Substitutions in a minibinder against a SpoVG family protein

The target is a SpoVG family protein from Hyphomicrobiales.

Target sequence: MKIQNLTPAAHPGGGTMTLIATFDLQITGDIRICGMRLLRAPDGRMLTYAPTALGGRRSVTFAPSTAAEITEAAANIYSEHVTANDTTSANAA

Starting binder sequence: SKSFREKEREYTEDFRDIARENGLVEESDVVGIARIFAKEAGFSEKQFRKLAEEFLRAFKEVRAQ

A model of the two together, with the target as the first chain:
């Protein structure tokens, strides 16, 4: 499985959970889930889930160990994107 | 063209799966997840509050298993 097209959220959601990024998940060479969500709790815990299809039909589900692996991979890539963007903007030296 | 009640029911079932997938989710997180769903669906504040109530009920059921 590979994380692709991770896009940090421009306007995090409200409440105690924040939607911090979306991404695509390449399960195999032939199967990709688009529009995965990466969320962060106020205490820094992260989770991910597949989106509900437009109109409310059920989306994909994952075993708990698989969901944890996906979350860890997405969190690592998210950190790289945020760090790279900050460096471009904040560092003049 | 689905009504709010149909969407609420389907989203609540999706949320049960999210809670089962993610043992680290705590009751204090549930309303925030419901708000993310409500924002993506274009729900009003009243609809969001109803959805959050349903998600909280579903969360307690999942954790009681």
């Amino acid at each position: 499985m590979k994380i692709q097209n991770l896009t940090p959220a421009a306007h995090p959601g409200g409440g105690t959970m924040t939607l911090i990024a979306t991404f695509d998940l390449q399960i195999t060479g032939d199967i990709r889930i688009c529009g995965m969500r990466l969320l962060r709790a106020p205490d820094g815990r992260m989770l991910t889930y597949a989106p509900t299809a437009l109109g409310g039909r059920r989306s994909v589900t994952f075993a708990p160990s698989t969901a944890a692996e996906i979350t860890e991979a997405a969190a690592n890539i998210y950190s790289e994107h945020v760090t790279a963007n900050d460096t471009t903007s904040a560092n003049a030296a | 063209s689905k009504s709010f009640r149909e969407k609420e029911r389907e989203y609540t079932e999706d949320f049960r799966d999210i809670a089962r997938e993610n043992g680290l989710v705590e009751e204090s997180d549930v309303v925030g997840i419901a708000r993310i769903f409500a924002k993506e669906a274009g729900f009003s504040e009243k609809q969001f509050r109803k959805l959050a109530e349903e998600f909280l009920r579903a969360f307690k059921e999942v954790r009681a298993q």

All structures and outcomes here come from computational prediction, not from laboratory measurement.

Variant 1 is D14N/A19L/E26R. In the starting binder, Asp14 on helix 1 hydrogen-bonds to target Thr52, Ala19 makes no lasting contact, and loop residue Glu26 pairs with target Arg45 but lies near the likewise negative Asp43. The modelled interface improves greatly, making this the incumbent. Asn14 keeps the Thr52 bond and adds a hydrogen bond to the target's Gly56 backbone and contact with Arg58. Arg26 pairs with Asp43, although it now lies beside a like charge in Arg45, and Leu19 stays off the interface. Either polar substitution could account for the gain.

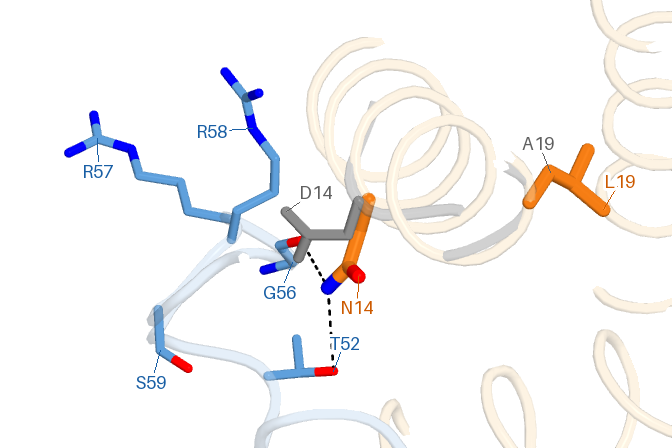
D14N and A19L with target Thr52, Gly56 and Arg58; old side chains are gray, new ones orange and target residues blue. These views use one predicted model apiece and draw its polar contacts as dashes; only those that persist from model to model count as bonds in the text.

Variant 2, I18E/E21Y, alters helix 1, where Ile18 rests on target Tyr49 and Glu21 lies against target Thr61 and Phe62, bonding to the latter's backbone. It is a much poorer predicted binder and cannot be placed reliably on the target. Forcing a carboxylate into a hydrophobic contact is a plausible cause.

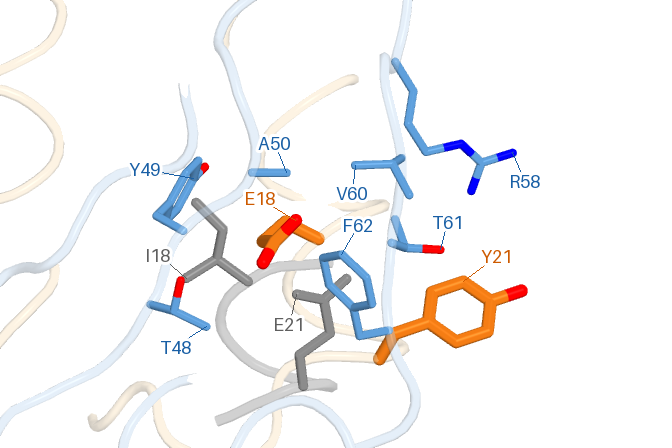
I18E and E21Y with target Tyr49, Thr61 and Phe62.

Variant 3 is R20N/R26M/I36Y. Binder Arg20 grazes target Pro64, Arg26 pairs with target Asp43, and Ile36 on helix 2 sits against target Thr18, Leu19 and Leu39. The combination is predicted to destabilize the complex severely. No dependable arrangement emerges, so crowding by the tyrosine and loss of the charge pair are only guesses.

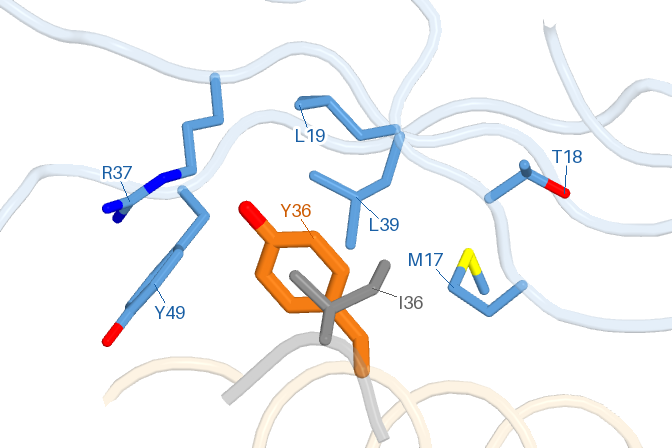
I36Y with target Thr18, Leu19 and Leu39.

Variant 4, Y11D/N14D/R26K, replaces Tyr11, which lies on target Thr52 and Gly56, Asn14, which bonds to both, and Arg26, the partner of target Asp43. The modelled interface deteriorates sharply. Lys26 preserves the salt bridge and Asp14 finds one with target Arg57, but Asp11 loses hold of the target. The missing aromatic ring may outweigh the new charge pair.

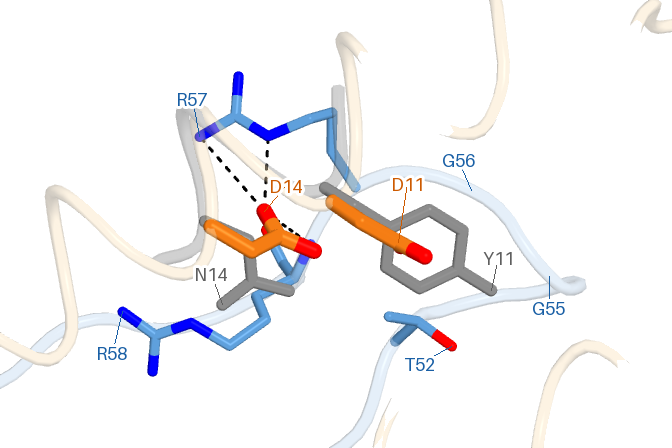
Y11D and N14D with target Thr52, Gly56, Arg57 and Arg58.

In variant 5, K7I/E40P, the outgoing Lys7 brushes target Gly55, and Glu40 forms a salt bridge with target Arg37. The pair is predicted to weaken binding greatly. Neither new residue holds a contact, and binder Tyr11 slips off target Thr52. Proline removes the charge and, lacking a backbone NH, probably disturbs helix 2 as well.

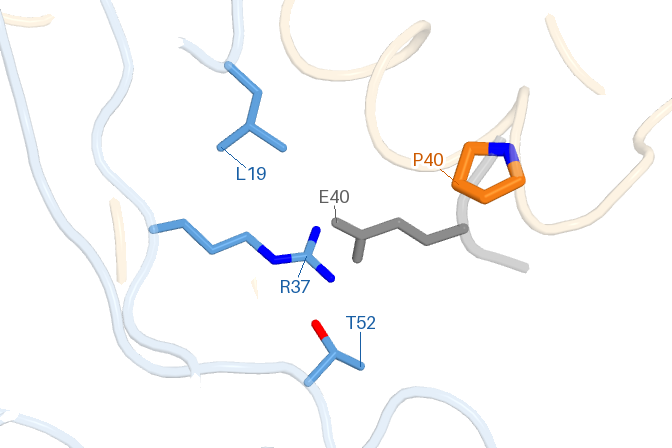
E40P with target Leu19, Arg37 and Thr52.

Variant 6 is L24G/G32K. Loop residue Leu24 bonds through its backbone to target Arg45, while Gly32 on helix 2 just reaches target Thr16 and Met17. This is a far poorer predicted binder, with no trustworthy placement to inspect. Glycine may loosen the loop, and lysine may lack room where the helix approaches the target.

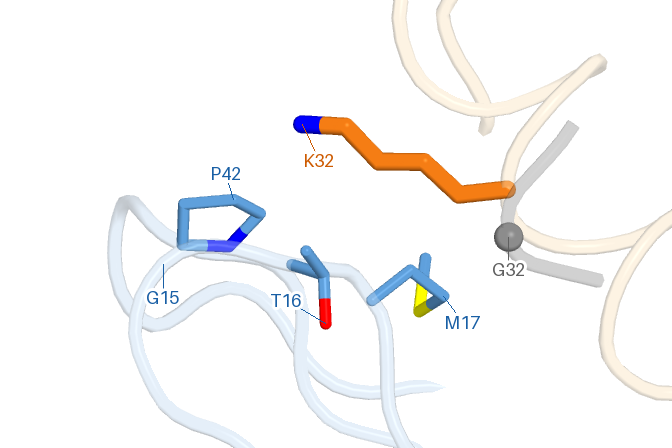
G32K with target Thr16 and Met17.

Variant 7, E10N/I33M, changes Glu10, which lies against target Gly56 and Arg57, and Ile33, which touches only target Met17. It is predicted to stabilize the complex and becomes the incumbent. Asn10 adds a hydrogen bond to the target's Gly55 backbone, and Met33 spans target Met17, Leu39 and Leu47, suggesting that a longer, flexible chain fills this hydrophobic patch better. Binder Glu6 also gains a salt bridge to target Arg57, though Asn14 gives up its hydrogen bonds.

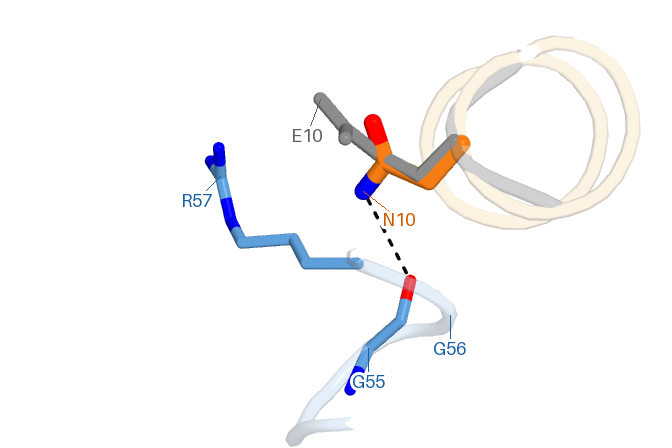
E10N with target Gly55, Gly56 and Arg57.

Variant 8 is N10D/M33I/I36L. Asn10 bonds to target Gly55, and Met33 and Ile36 share the patch around target Met17 and Leu39. The modelled interface deteriorates badly. Asp10 trades the backbone bond for a salt bridge with target Arg57, which binder Glu6 loses. Ile33 reaches only Met17, and Leu36 drops the contact with target Thr18. Thinner hydrophobic coverage probably contributes.

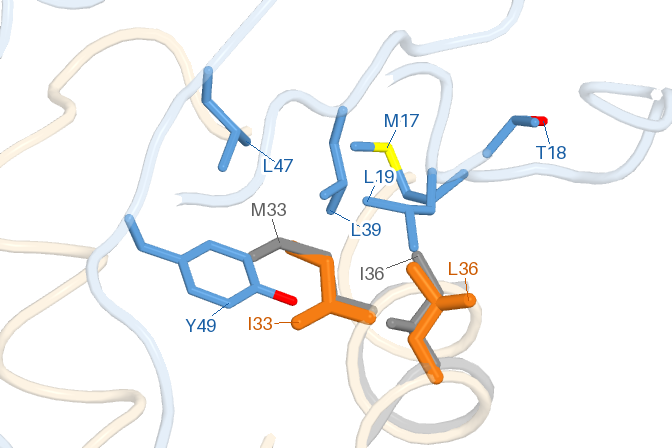
M33I and I36L with target Met17, Thr18, Leu39 and Leu47.

Variant 9, E21W/L24Q, replaces Glu21, on target Thr61 and Phe62, and Leu24, whose backbone bonds to target Arg45. The result is a much poorer predicted binder. Both positions keep those contacts, and Trp21 even reaches target Ala67, while binder Asp17 leaves Thr61. The contacts do not explain so large a drop.

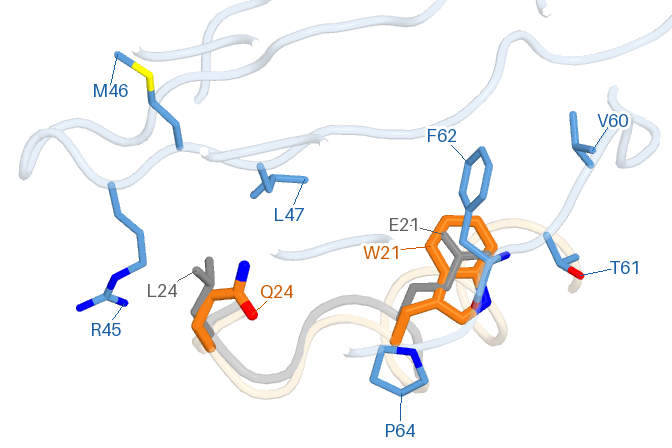
E21W and L24Q with target Arg45, Thr61 and Phe62.

Variant 10 is N10S/D17F/R26A. Asn10 bonds to target Gly55, while Asp17 and Arg26 form salt bridges with target Arg58 and Asp43, respectively. These substitutions are predicted to destabilize the complex markedly. Ser10 and Phe17 still touch their neighbours but make neither polar link, and Ala26 only skims target Arg45. Simple contact apparently cannot replace the lost bonds.

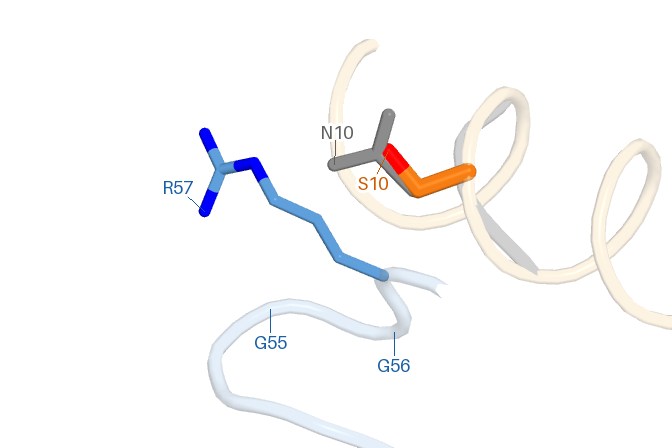
N10S with target Gly55, Gly56 and Arg57.

Variant 11, Y11T/D29K, changes Tyr11, on target Thr52 and Gly56, and Asp29 of helix 2, which touches target Met17 and pairs with Arg45. It is predicted to weaken binding drastically, leaving the binder's position uncertain. Lysine would plausibly repel Arg45, while threonine offers much less surface than tyrosine.

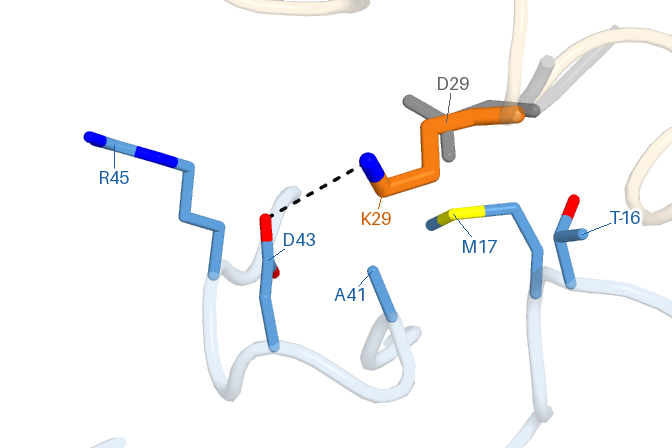
D29K with target Met17, Asp43 and Arg45.

Variant 12, N10D/R26E, puts acids in place of Asn10, bonded to target Gly55, and Arg26, paired with target Asp43. The modelled interface deteriorates. Asp10 loses the backbone bond, perhaps because a carboxylate cannot donate a hydrogen as an amide does. Glu26 pairs with target Arg45 but again faces Asp43, and binder Glu6 loses its bridge to target Arg57.

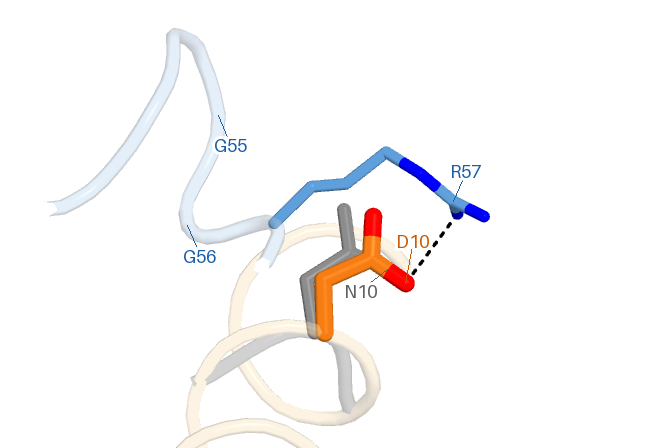
N10D with target Gly55, Gly56 and Arg57.

Variant 13 is N22S/I36T. Loop residue Asn22 lightly touches target Leu47, Thr48, Ala67 and Thr71, and Ile36 rests on target Met17, Thr18 and Leu39. It is a far poorer predicted binder than the incumbent. Both replacements make only glancing contacts. The smaller, more polar threonine probably covers the hydrophobic patch poorly, though shortening residue 22 may matter too.

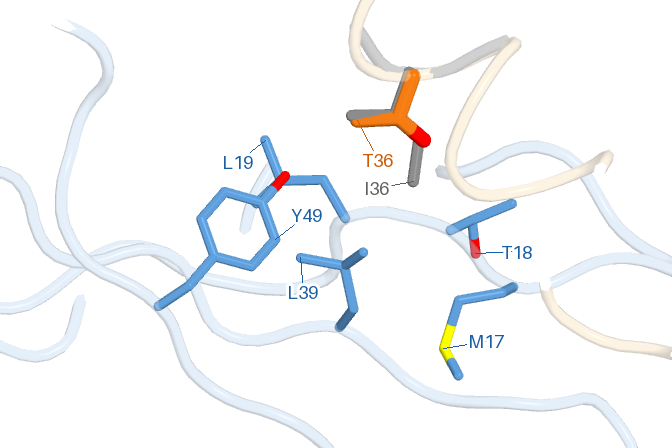
I36T with target Met17, Thr18 and Leu39.

Variant 14, N10Q/I18L/N22S, exchanges Asn10, bonded to target Gly55, Ile18, on target Tyr49, and Asn22, near target Leu47 and Thr48. The set is predicted to destabilize the complex substantially. Gln10 touches Gly55 without bonding, Leu18 shifts from Tyr49 to Leu47, and Ser22 merely grazes Leu47. Binder Asn14 regains its hydrogen bonds, and target Arg58 switches from binder Asp17 to Glu21. Side-chain length and branching seem to matter even when the chemistry is conserved.

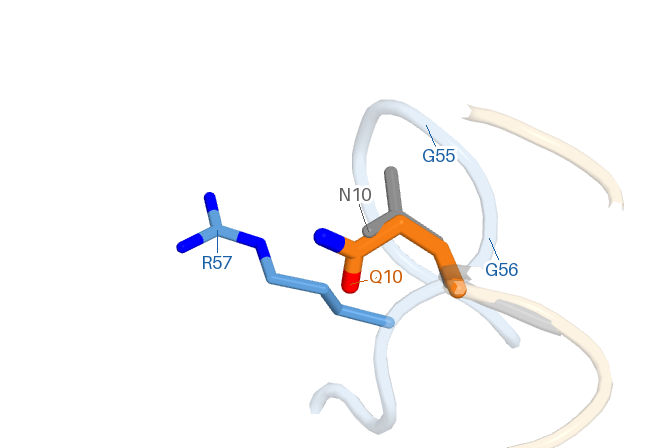
N10Q with target Gly55, Gly56 and Arg57.

Variant 15 is I18V/L24N. Ile18 sits on target Tyr49, and Leu24 offers only its backbone bond to target Arg45. This is a better predicted binder and takes over as the incumbent. Both contacts survive, Asn24 adds a hydrogen bond to the target's Met46 backbone, and binder Asn22 gains one to the backbone of target Thr48. The benefit likely comes from fastening the loop to that strand, although valine may contribute.

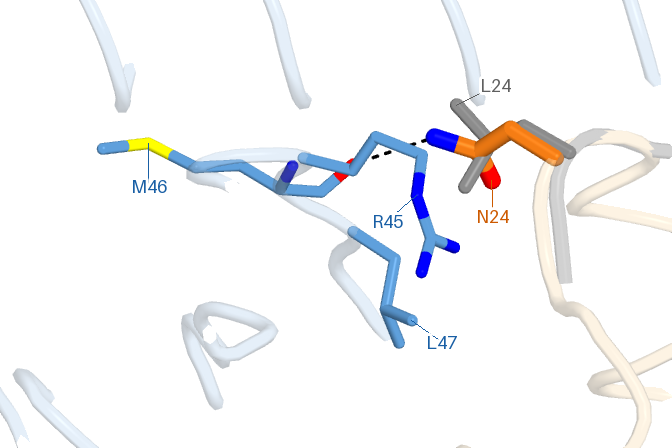
L24N with target Arg45, Met46 and Leu47.

Variant 16, N10T/M33L, replaces Asn10, bonded to target Gly55, and Met33, which spans target Met17, Leu39 and Leu47. The modelled interface deteriorates steeply. Thr10 makes no backbone bond and Leu33 touches only Met17. As with isoleucine, hydrophobicity without methionine's reach appears insufficient, though the lost bond could share the blame.

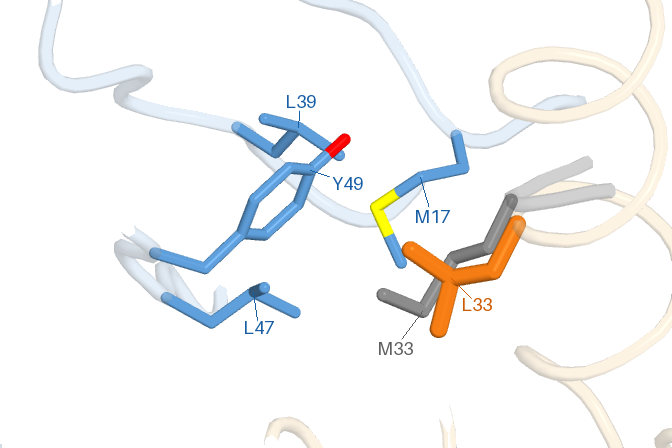
M33L with target Met17, Leu39 and Leu47.

Variant 17 is N14Y/M33I/E40N. In the current incumbent Asn14 again bonds to target Thr52, Met33 covers the hydrophobic patch, and Glu40 pairs with target Arg37. The substitutions are predicted to weaken binding considerably. Tyr14 gains contact with target Tyr49 and a bond to the target's Ala50 backbone, but Ile33 retreats to target Met17 and Asn40 hardly reaches Arg37. The helix 2 losses may swamp anything the tyrosine offers.

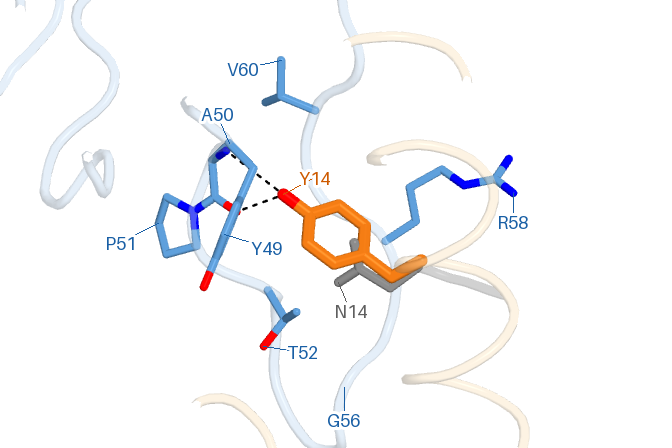
N14Y with target Tyr49, Ala50, Thr52 and Arg58.

Variant 18, R26Y/D29H, changes two neighbours of target Arg45: Arg26, which lies against it and now lacks the bridge to target Asp43, and Asp29, its salt-bridge partner. A much poorer predicted binder results. Tyr26 stays on Arg45 and His29 touches target Met17 and Ala41, but the salt bridge disappears, as does the backbone bond from binder Asn24 to Arg45. Leaving that arginine without these partners is the likely cost.

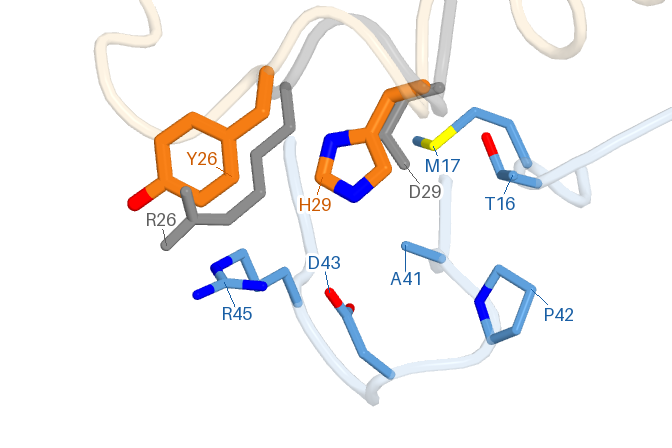
R26Y and D29H with target Met17, Ala41 and Arg45.

Variant 19, N10D/Y11D, replaces Asn10, bonded to target Gly55, and Tyr11, on target Thr52 and Gly56. It is predicted to destabilize the complex. Asp10 touches only Gly56 and Asp11 holds no contact, suggesting that short acids fit this glycine-containing target loop less well than an amide and a ring.

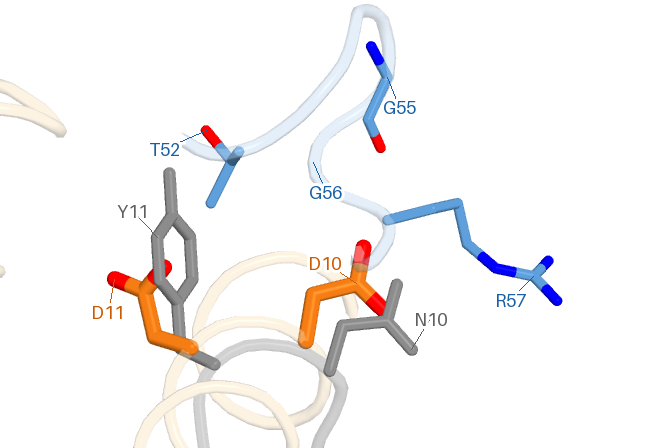
N10D and Y11D with target Thr52, Gly55 and Gly56.

The best design overall is variant 15, which carries E10N/D14N/I18V/A19L/L24N/E26R/I33M. It is a far better predicted binder than the starting design, and its interface is modelled with confidence.

Final binder sequence: SKSFREKERNYTENFRDVLRENGNVRESDVVGMARIFAKEAGFSEKQFRKLAEEFLRAFKEVRAQ

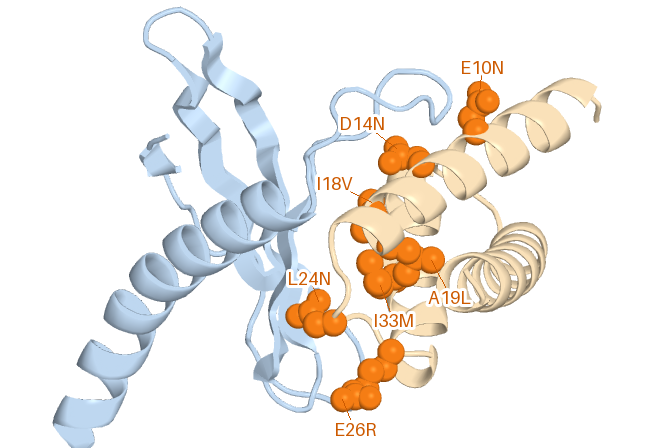
The whole final complex, with the target pale blue, the binder pale orange and the substituted side chains as orange spheres.

Because every variant combines substitutions, the preferences at individual positions are inferences. On binder helix 1, the predictions favor asparagine at 10 and 14 and tyrosine at 11, against the target loop from Thr52 to Arg58. They also favor Asp17 opposite target Arg58, a beta-branched hydrophobic residue at 18 on target Tyr49, and Glu21 by the target's Phe62 backbone. In the binder loop, they favor asparagines at 22 and 24, bonded to the backbone of target Thr48 and Met46, along with Arg26, although its salt bridge does not persist.

On helix 2, the predictions favor Met33 and Ile36 over the hydrophobic patch around target Met17 and Leu39, flanked by Asp29 and Glu40 pairing with target Arg45 and Arg37. Binder Phe37 rests on target Tyr49 but is untested. The predictions argue against acids at 10 and 11, shorter branched chains at 33, reshaping residue 36 and removing the acids that face target arginines. Less directly, they also disfavor charge at 18, glycine at 24, bulk at 21 or 32, and proline at 40.